Student: A phenylalanine on a target strand meets two helices of an 85-residue minibinder. The target is Coenzyme PQQ synthesis D from Myxococcota: MSEPSEHATRYRRHPQTAGRIIDGQAFVVTADDNRLHTLNRSATRIWELASAGCTADDAAQMLTEHYAVEFEIARSDAEQCLADLATRRILVRD

The binder starts as: SSEFEEFIKTLAVLFKWLLKQLEEEEEEVSPFQLESLKQLKKALKRELKKFKKEGMTENAEVAEELIKKVDEVIKKLEKILEENQ

This is the structural model for those sequences.
Amino acid sequence: MSEPSEHATRYRRHPQTAGRIIDGQAFVVTADDNRLHTLNRSATRIWELASAGCTADDAAQMLTEHYAVEFEIARSDAEQCLADLATRRILVRD
Amino acid sequence: SSEFEEFIKTLAVLFKWLLKQLEEEEEEVSPFQLESLKQLKKALKRELKKFKKEGMTENAEVAEELIKKVDEVIKKLEKILEENQ
Repeated sequence: MSEPSEHATRYRRHPQTAGRIIDGQAFVVTADDNRLHTLNRSATRIWELASAGCTADDAAQMLTEHYAVEFEIARSDAEQCLADLATRRILVRD
Repeated sequence: SSEFEEFIKTLAVLFKWLLKQLEEEEEEVSPFQLESLKQLKKALKRELKKFKKEGMTENAEVAEELIKKVDEVIKKLEKILEENQ
């Protein structure tokens, strides 16, 4: 059985976080390390999408709908953003 | 509970923890936390105006208390940073 690609990895919001979007920016508290994070607009949209769970391809498709960007560039940006948010304990990998 | 209520509860815990750390001088001040707190204060002030305009009195009262707490933390962090110059 082949392993799923990195694009098949699903990300969800970390269970020990709480956040609110105000004027297009997410403010997210990571309760386990007592930090407040402010997300830029594209990261905020990815964080919104992750509420129901998303893959890098899902996020890339969403980015092409909101920005003038080619899908492959959006996919690279989405992969980078999702990995960063997971490292910061804002998202988790399913 | 609602996403707003959960966010407010989590913020309250964070602010209580931060104020305790600052009073006990056990943590270094983080400039990145200060900037995030200032952005949050601005955002909460805009939320408060929307709540008042829409007649959401309970949410407005909660937002007012949060703004006071955020401002208290900001002022303490700014004072510590100023004294370290």

Tutor: That is the target's Phe27. Every verdict on binding here comes from computation on predicted structures, with nothing measured. Each candidate mutates the best binder so far, called the parent.

Student: Binder Glu3 forms a salt bridge with target Arg13, and binder Ala43 rests against target Ile22 and Phe27. What do E3L and A43V do?

Tutor: Predicted affinity decreases sharply, and no reliable complex emerges. Either the missing charge or crowding by valine could be responsible.

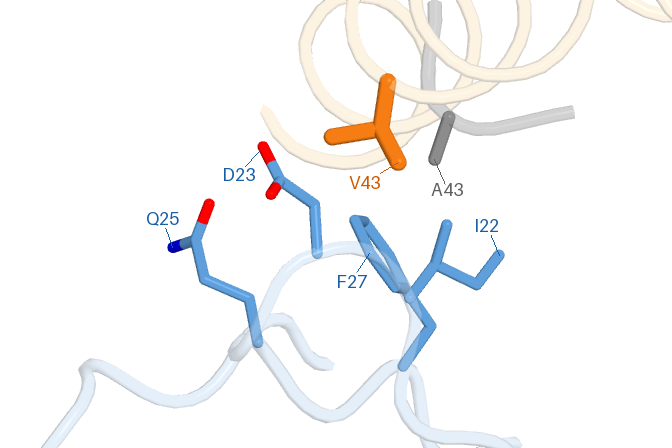
A43V near target Ile22 and Phe27, with the old side chain gray, the new orange and target residues blue. Dashes in these pictures mark polar contacts in a single prediction; the text counts only contacts that most of the models share.

Student: And F32E with S36D, in the binder's second helix? Phe32 has no stable target contact, while Ser36 touches target Leu36 and hydrogen-bonds to Thr38.

Tutor: This candidate is predicted to bind better and becomes the parent. Asp36 keeps those contacts and adds packing against target Thr38, though binder Gln33 loses a hydrogen bond to the target backbone. The added packing may help, but neither mutation is isolated.

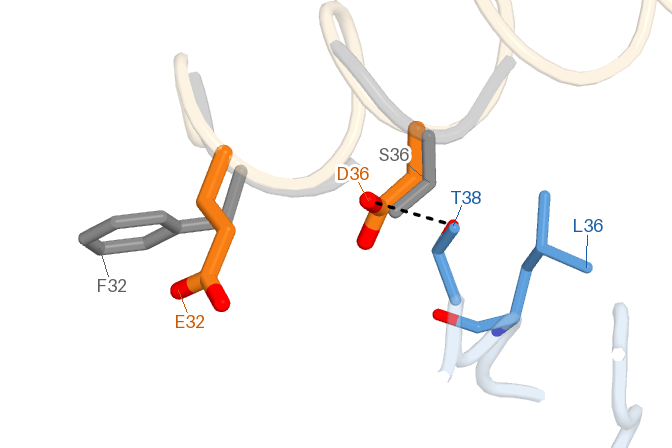
S36D and F32E with target Leu36 and Thr38.

Student: What about F15K and W17F, in the first helix? Only Trp17 steadily touches the target, at Asn34.

Tutor: They are expected to reduce affinity. Phe17 reaches target Val29, Asn34, Arg35 and Leu36, but the binder shifts, pulling its Phe4 off target Arg20 and its Phe7 off target Gly19 and Phe27. Those losses may outweigh the gains.

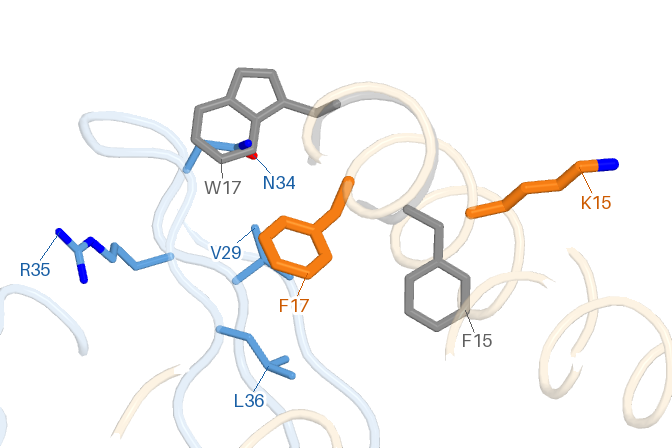
W17F and F15K with target Val29, Asn34, Arg35 and Leu36.

Student: Binder Phe7 lies across target Gly19, Arg20 and Phe27. What happens with F7K?

Tutor: Predicted affinity decreases greatly. The binder moves, and lysine finds no lasting partner. It probably cannot replace the ring's packing, and target Arg20 may repel it.

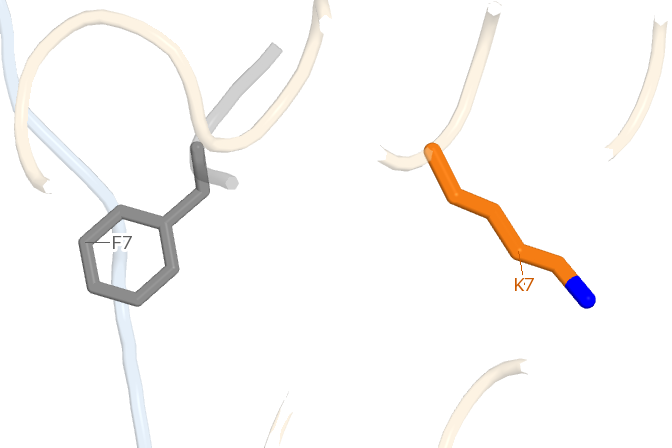
F7K, with the parent overlaid on the new pose.

Student: Suppose that ring changes through F7Y, alongside E6M, where Glu6 grazes target Ala18?

Tutor: The candidate is predicted to bind far more weakly. Neither new residue holds a contact in the shifted complex. Tyrosine's hydroxyl may fit poorly, though E6M could contribute.

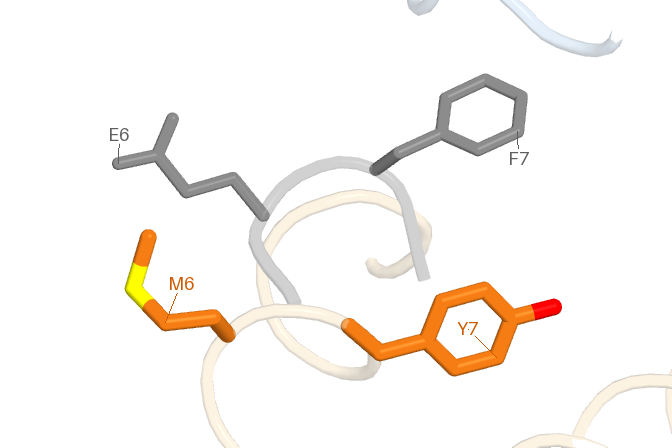
F7Y and E6M, with the parent overlaid on the new pose.

Student: How about T10S and K20Q? Thr10 sits against target Ala18 and Val29, and Lys20 has no regular target partner.

Tutor: Predicted affinity increases, so both carry forward. Ser10 retains only the Val29 contact and Gln20 gains none, which leaves the improvement unexplained.

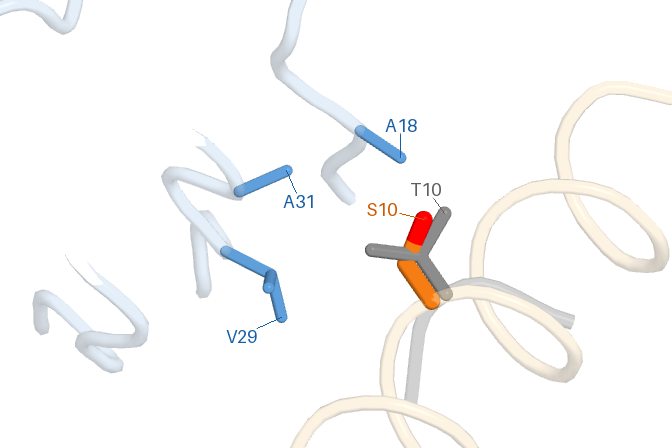
T10S near target Ala18 and Val29.

Student: Binder Gln39 hydrogen-bonds to target Gln25 and touches Phe27; binder Leu40 covers target Phe27 and Leu36. What follows from Q39L with L40K?

Tutor: They are expected to reduce affinity greatly, and the binder's placement becomes uncertain. Putting a charge against two hydrophobic residues is a likely cost, as is losing the hydrogen bond.

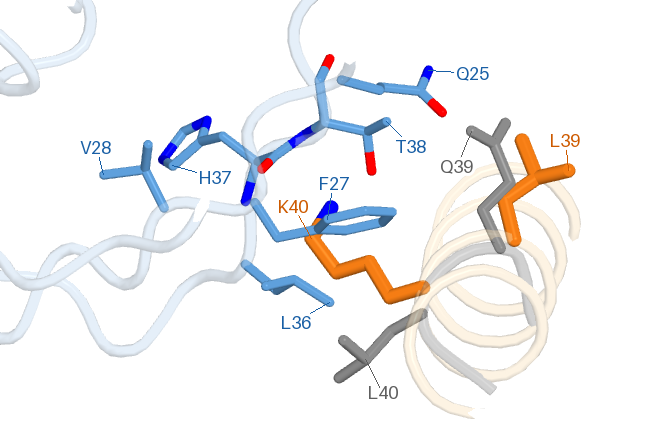
L40K and Q39L on the parent's pose, near target Gln25, Phe27 and Leu36.

Student: What if L40W goes at that spot, while W17Q replaces the ring touching target Asn34?

Tutor: That is predicted to bind much worse, with no dependable pose. Tryptophan may be too bulky at position 40, although removing Trp17 may also matter.

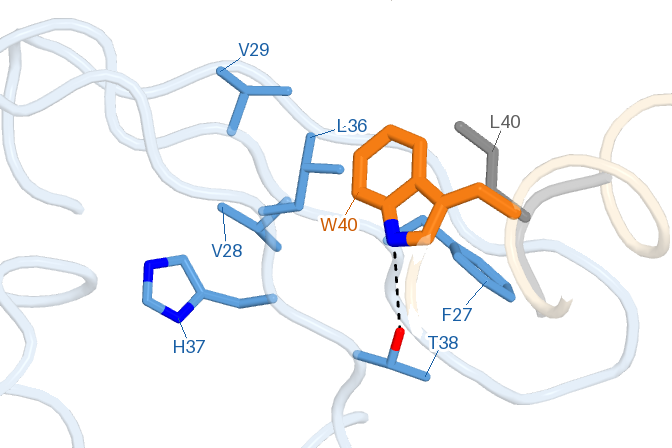
L40W near target Phe27, Val29 and Leu36.

Student: And A43T with K50R? Ala43 meets target Ile22 and Phe27, and Lys50 pairs with target Asp23.

Tutor: Predicted affinity decreases steeply. Thr43 keeps both neighbours, but Arg50 fails to hold Asp23, and binder Glu47 loses its salt bridge to target Arg20. A branched residue at 43 may crowd the site, though the two mutations cannot be separated.

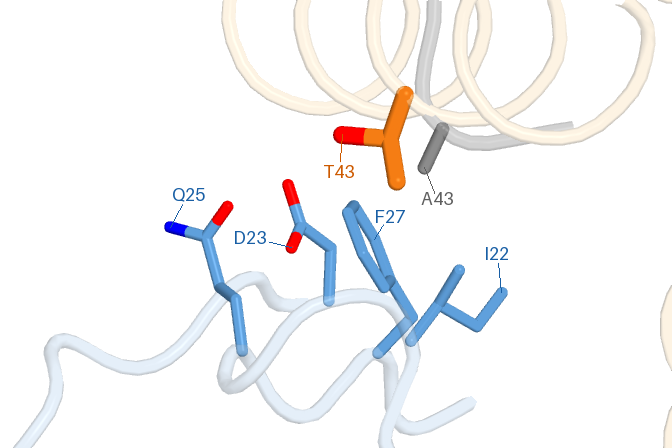
A43T near target Ile22 and Phe27.

Student: Binder Asp36 touches target Leu36 and hydrogen-bonds to Thr38; binder Glu72 has no steady target contact. What about D36N and E72K?

Tutor: Predicted affinity is essentially unchanged, so the parent stays. Asn36 keeps the Thr38 bond and adds one to the backbone of target Leu36. A negative charge seems unnecessary here, and an extra bond need not bring a gain.

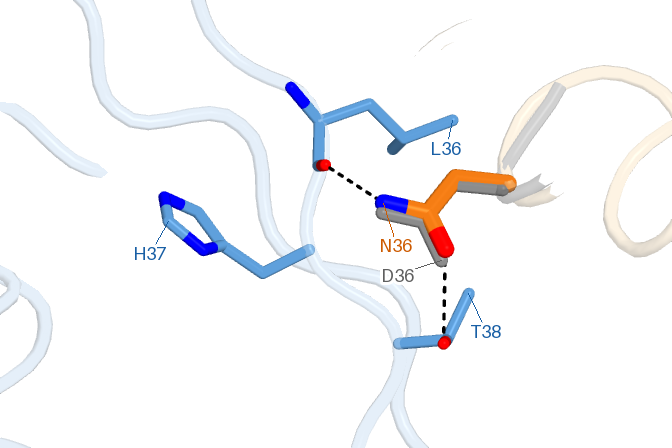
D36N near target Leu36 and Thr38.

Student: How does E6R, at the edge of target Ala18, fare with L40K, over target Phe27 and Leu36?

Tutor: The pair is predicted to bind much more weakly and yields no trustworthy arrangement. Binder Gln39 is intact this time, strengthening the suspicion against Lys40.

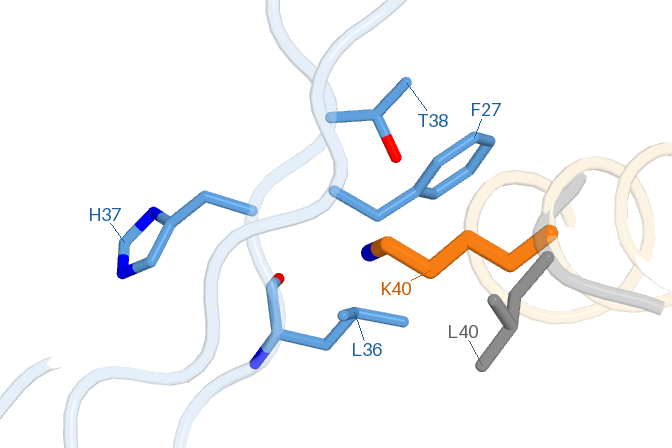
L40K on the parent's pose, near target Phe27 and Leu36.

Student: What comes of F7M with Q39K? Phe7 spans target Gly19, Arg20 and Phe27, while Gln39 bonds to target Gln25 and rests on Phe27.

Tutor: This candidate is predicted to bind far worse. Met7 only brushes Arg20, and Lys39 lies against target Thr38 in place of its former partners. Both positions let go of Phe27, and a flexible methionine is probably a poor substitute for a flat ring.

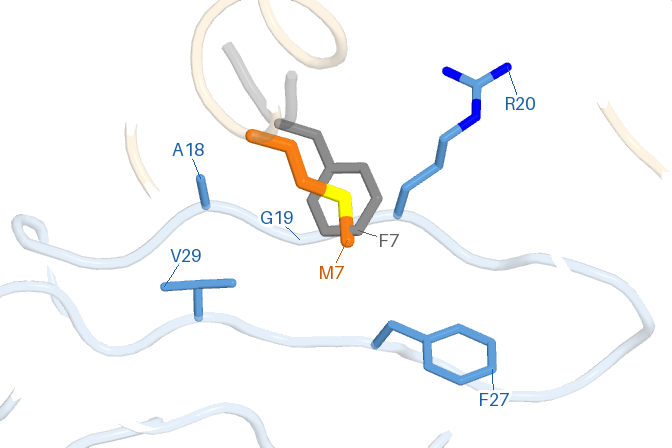
F7M near target Gly19, Arg20 and Phe27.

Student: And L37K with L40E? Both leucines contact target Leu36, with Leu40 also on Phe27.

Tutor: Predicted affinity decreases drastically, leaving no credible pose. This hydrophobic patch probably tolerates neither charge, though both leucines change at once.

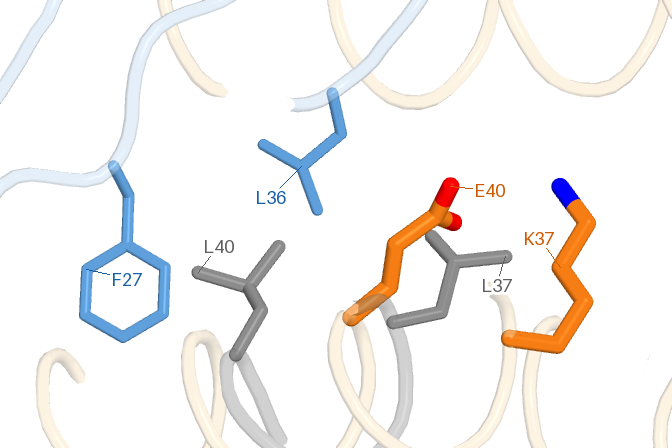
L40E and L37K on the parent's pose, near target Phe27 and Leu36.

Student: Binder Glu47 pairs with target Arg20 and leans on Ile22. What does E47H do?

Tutor: It is expected to reduce affinity greatly. Histidine still touches Ile22 but loses the salt bridge. As a lone mutation, it gives good reason to think the charge pair matters.

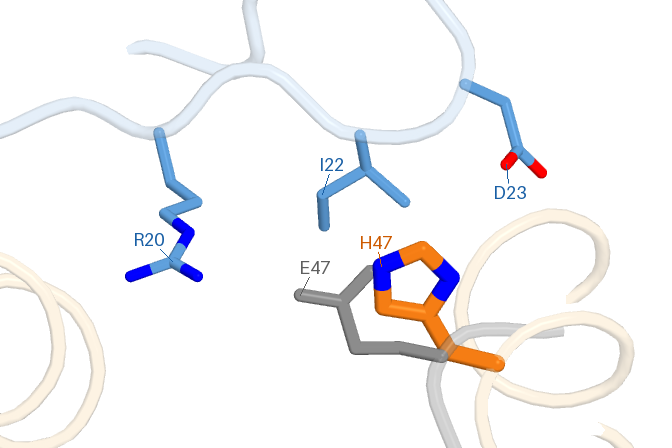
E47H near target Arg20 and Ile22.

Student: Binder Leu11 sits on target Val29, and binder Leu37 on target Leu36. How do L11M and L37F fare?

Tutor: The candidate is predicted to bind more weakly. Both replacements remain hydrophobic and keep the same partners, so the contacts do not explain the decline. Leucine's shape may simply fit better at one or both sites.

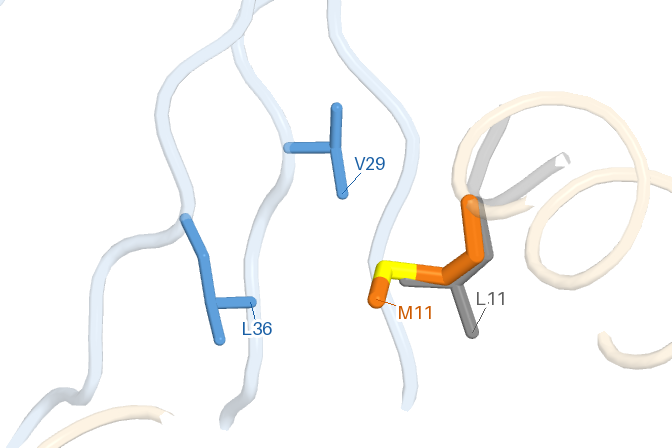
L11M near target Val29 and Leu36.

Student: What about L44K? Leu44, in the second helix, has no lasting contact with the target.

Tutor: Predicted affinity decreases sharply, and the binder cannot be placed reliably. Leu44 may support the binder's own fold, or lysine may bring a positive charge too near target Arg20.

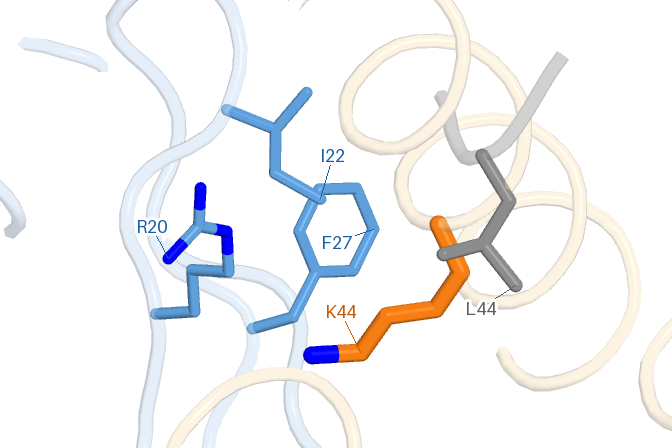
L44K on the parent's pose, near target Arg20, Ile22 and Phe27.

Student: And W17V with L40S, replacing the ring on target Asn34 and the leucine on target Phe27 and Leu36?

Tutor: The pair is predicted to bind much worse, with no convincing complex. Serine is probably too small and polar to cover that patch, though the loss of Trp17 may share the blame.

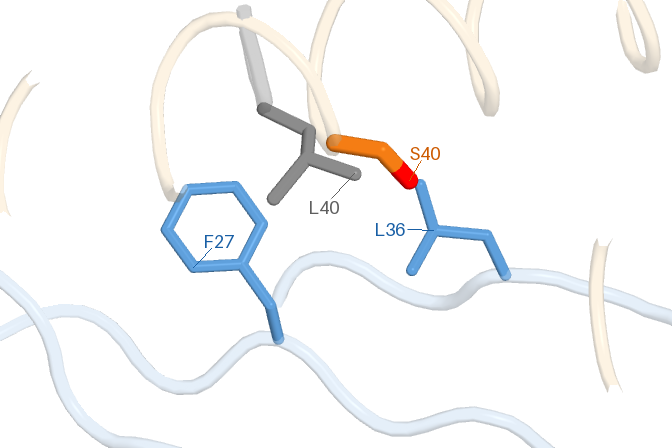
L40S on the parent's pose, near target Phe27 and Leu36.

Student: Binder Phe7 covers target Gly19, Arg20 and Phe27, and in this parent binder Gln33 hydrogen-bonds to the backbone of target Leu36. What follows from F7L and Q33E?

Tutor: They are expected to reduce affinity steeply, and the pose is unresolved. Hydrophobicity alone may not be enough at position 7. Glutamate also lacks glutamine's hydrogen-bond donor, which could cost the backbone bond.

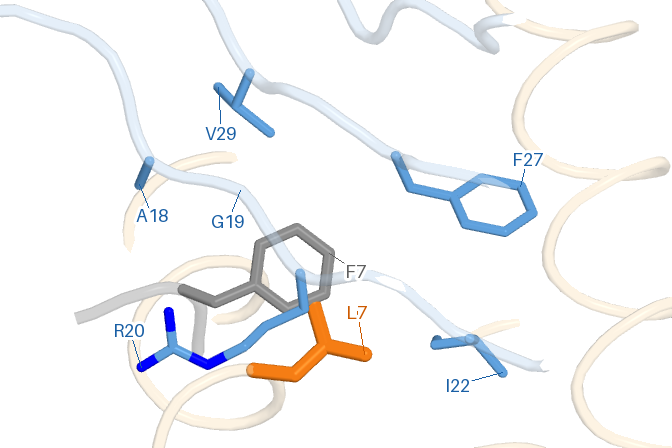
F7L near target Gly19, Arg20 and Phe27.

Student: Leu18, in the binder's first helix, has no regular target partner. What does L18F do?

Tutor: It is predicted to bind more tightly and becomes the parent. Phe18 only grazes target Asn34, but binder Gln33 gains packing against target Leu36, and binder Asp36 against target Thr38. The larger side chain may help indirectly, by settling the second helix onto the target.

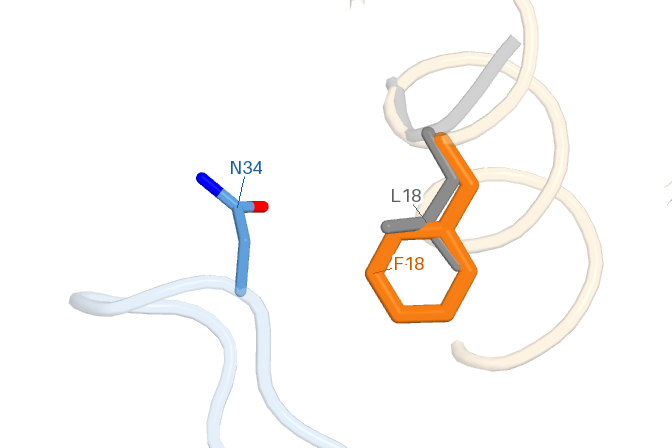
L18F near target Asn34.

Student: Which design is best overall?

Tutor: That one, which carries T10S, L18F, K20Q, F32E and S36D. It is predicted to bind far better than the start, with a confidently modelled interface in which binder Glu32 now forms a salt bridge with target Arg35. Its sequence is: SSEFEEFIKSLAVLFKWFLQQLEEEEEEVSPEQLEDLKQLKKALKRELKKFKKEGMTENAEVAEELIKKVDEVIKKLEKILEENQ

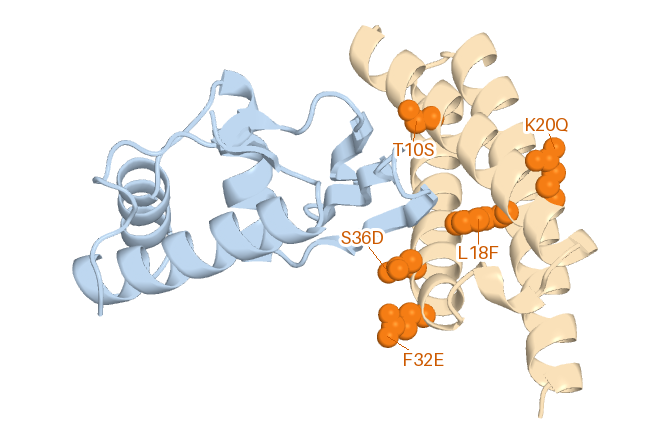
The final complex, with the target pale blue, the binder pale orange and side chains that differ from the start as orange spheres.

Student: So what does this target want from a binder?

Tutor: The predictions favor two helices covering the hydrophobic strand residues Ile22, Phe27, Val29 and Leu36. At the centre, the binder does best with phenylalanine at 7, leucine at 40 and a small alanine at 43, supported by leucines at 11, 14 and 37. Leu44 and Phe18 are favored too, despite little direct contact.

Around that patch, they favor binder Glu47 opposite target Arg20 and a small hydrogen-bonding residue, aspartate or asparagine, at 36 facing target Thr38. The best design also keeps Gln39 on target Gln25, Arg46 and Lys50 on target Asp23, and Glu3 on target Arg13.

They disfavor replacing Phe7, putting charged, small polar or very bulky residues at 40, branching at 43, lysine at 44 and losing the acid at 47. The advice for 40 and 43 is less certain, because every mutation there comes paired with another.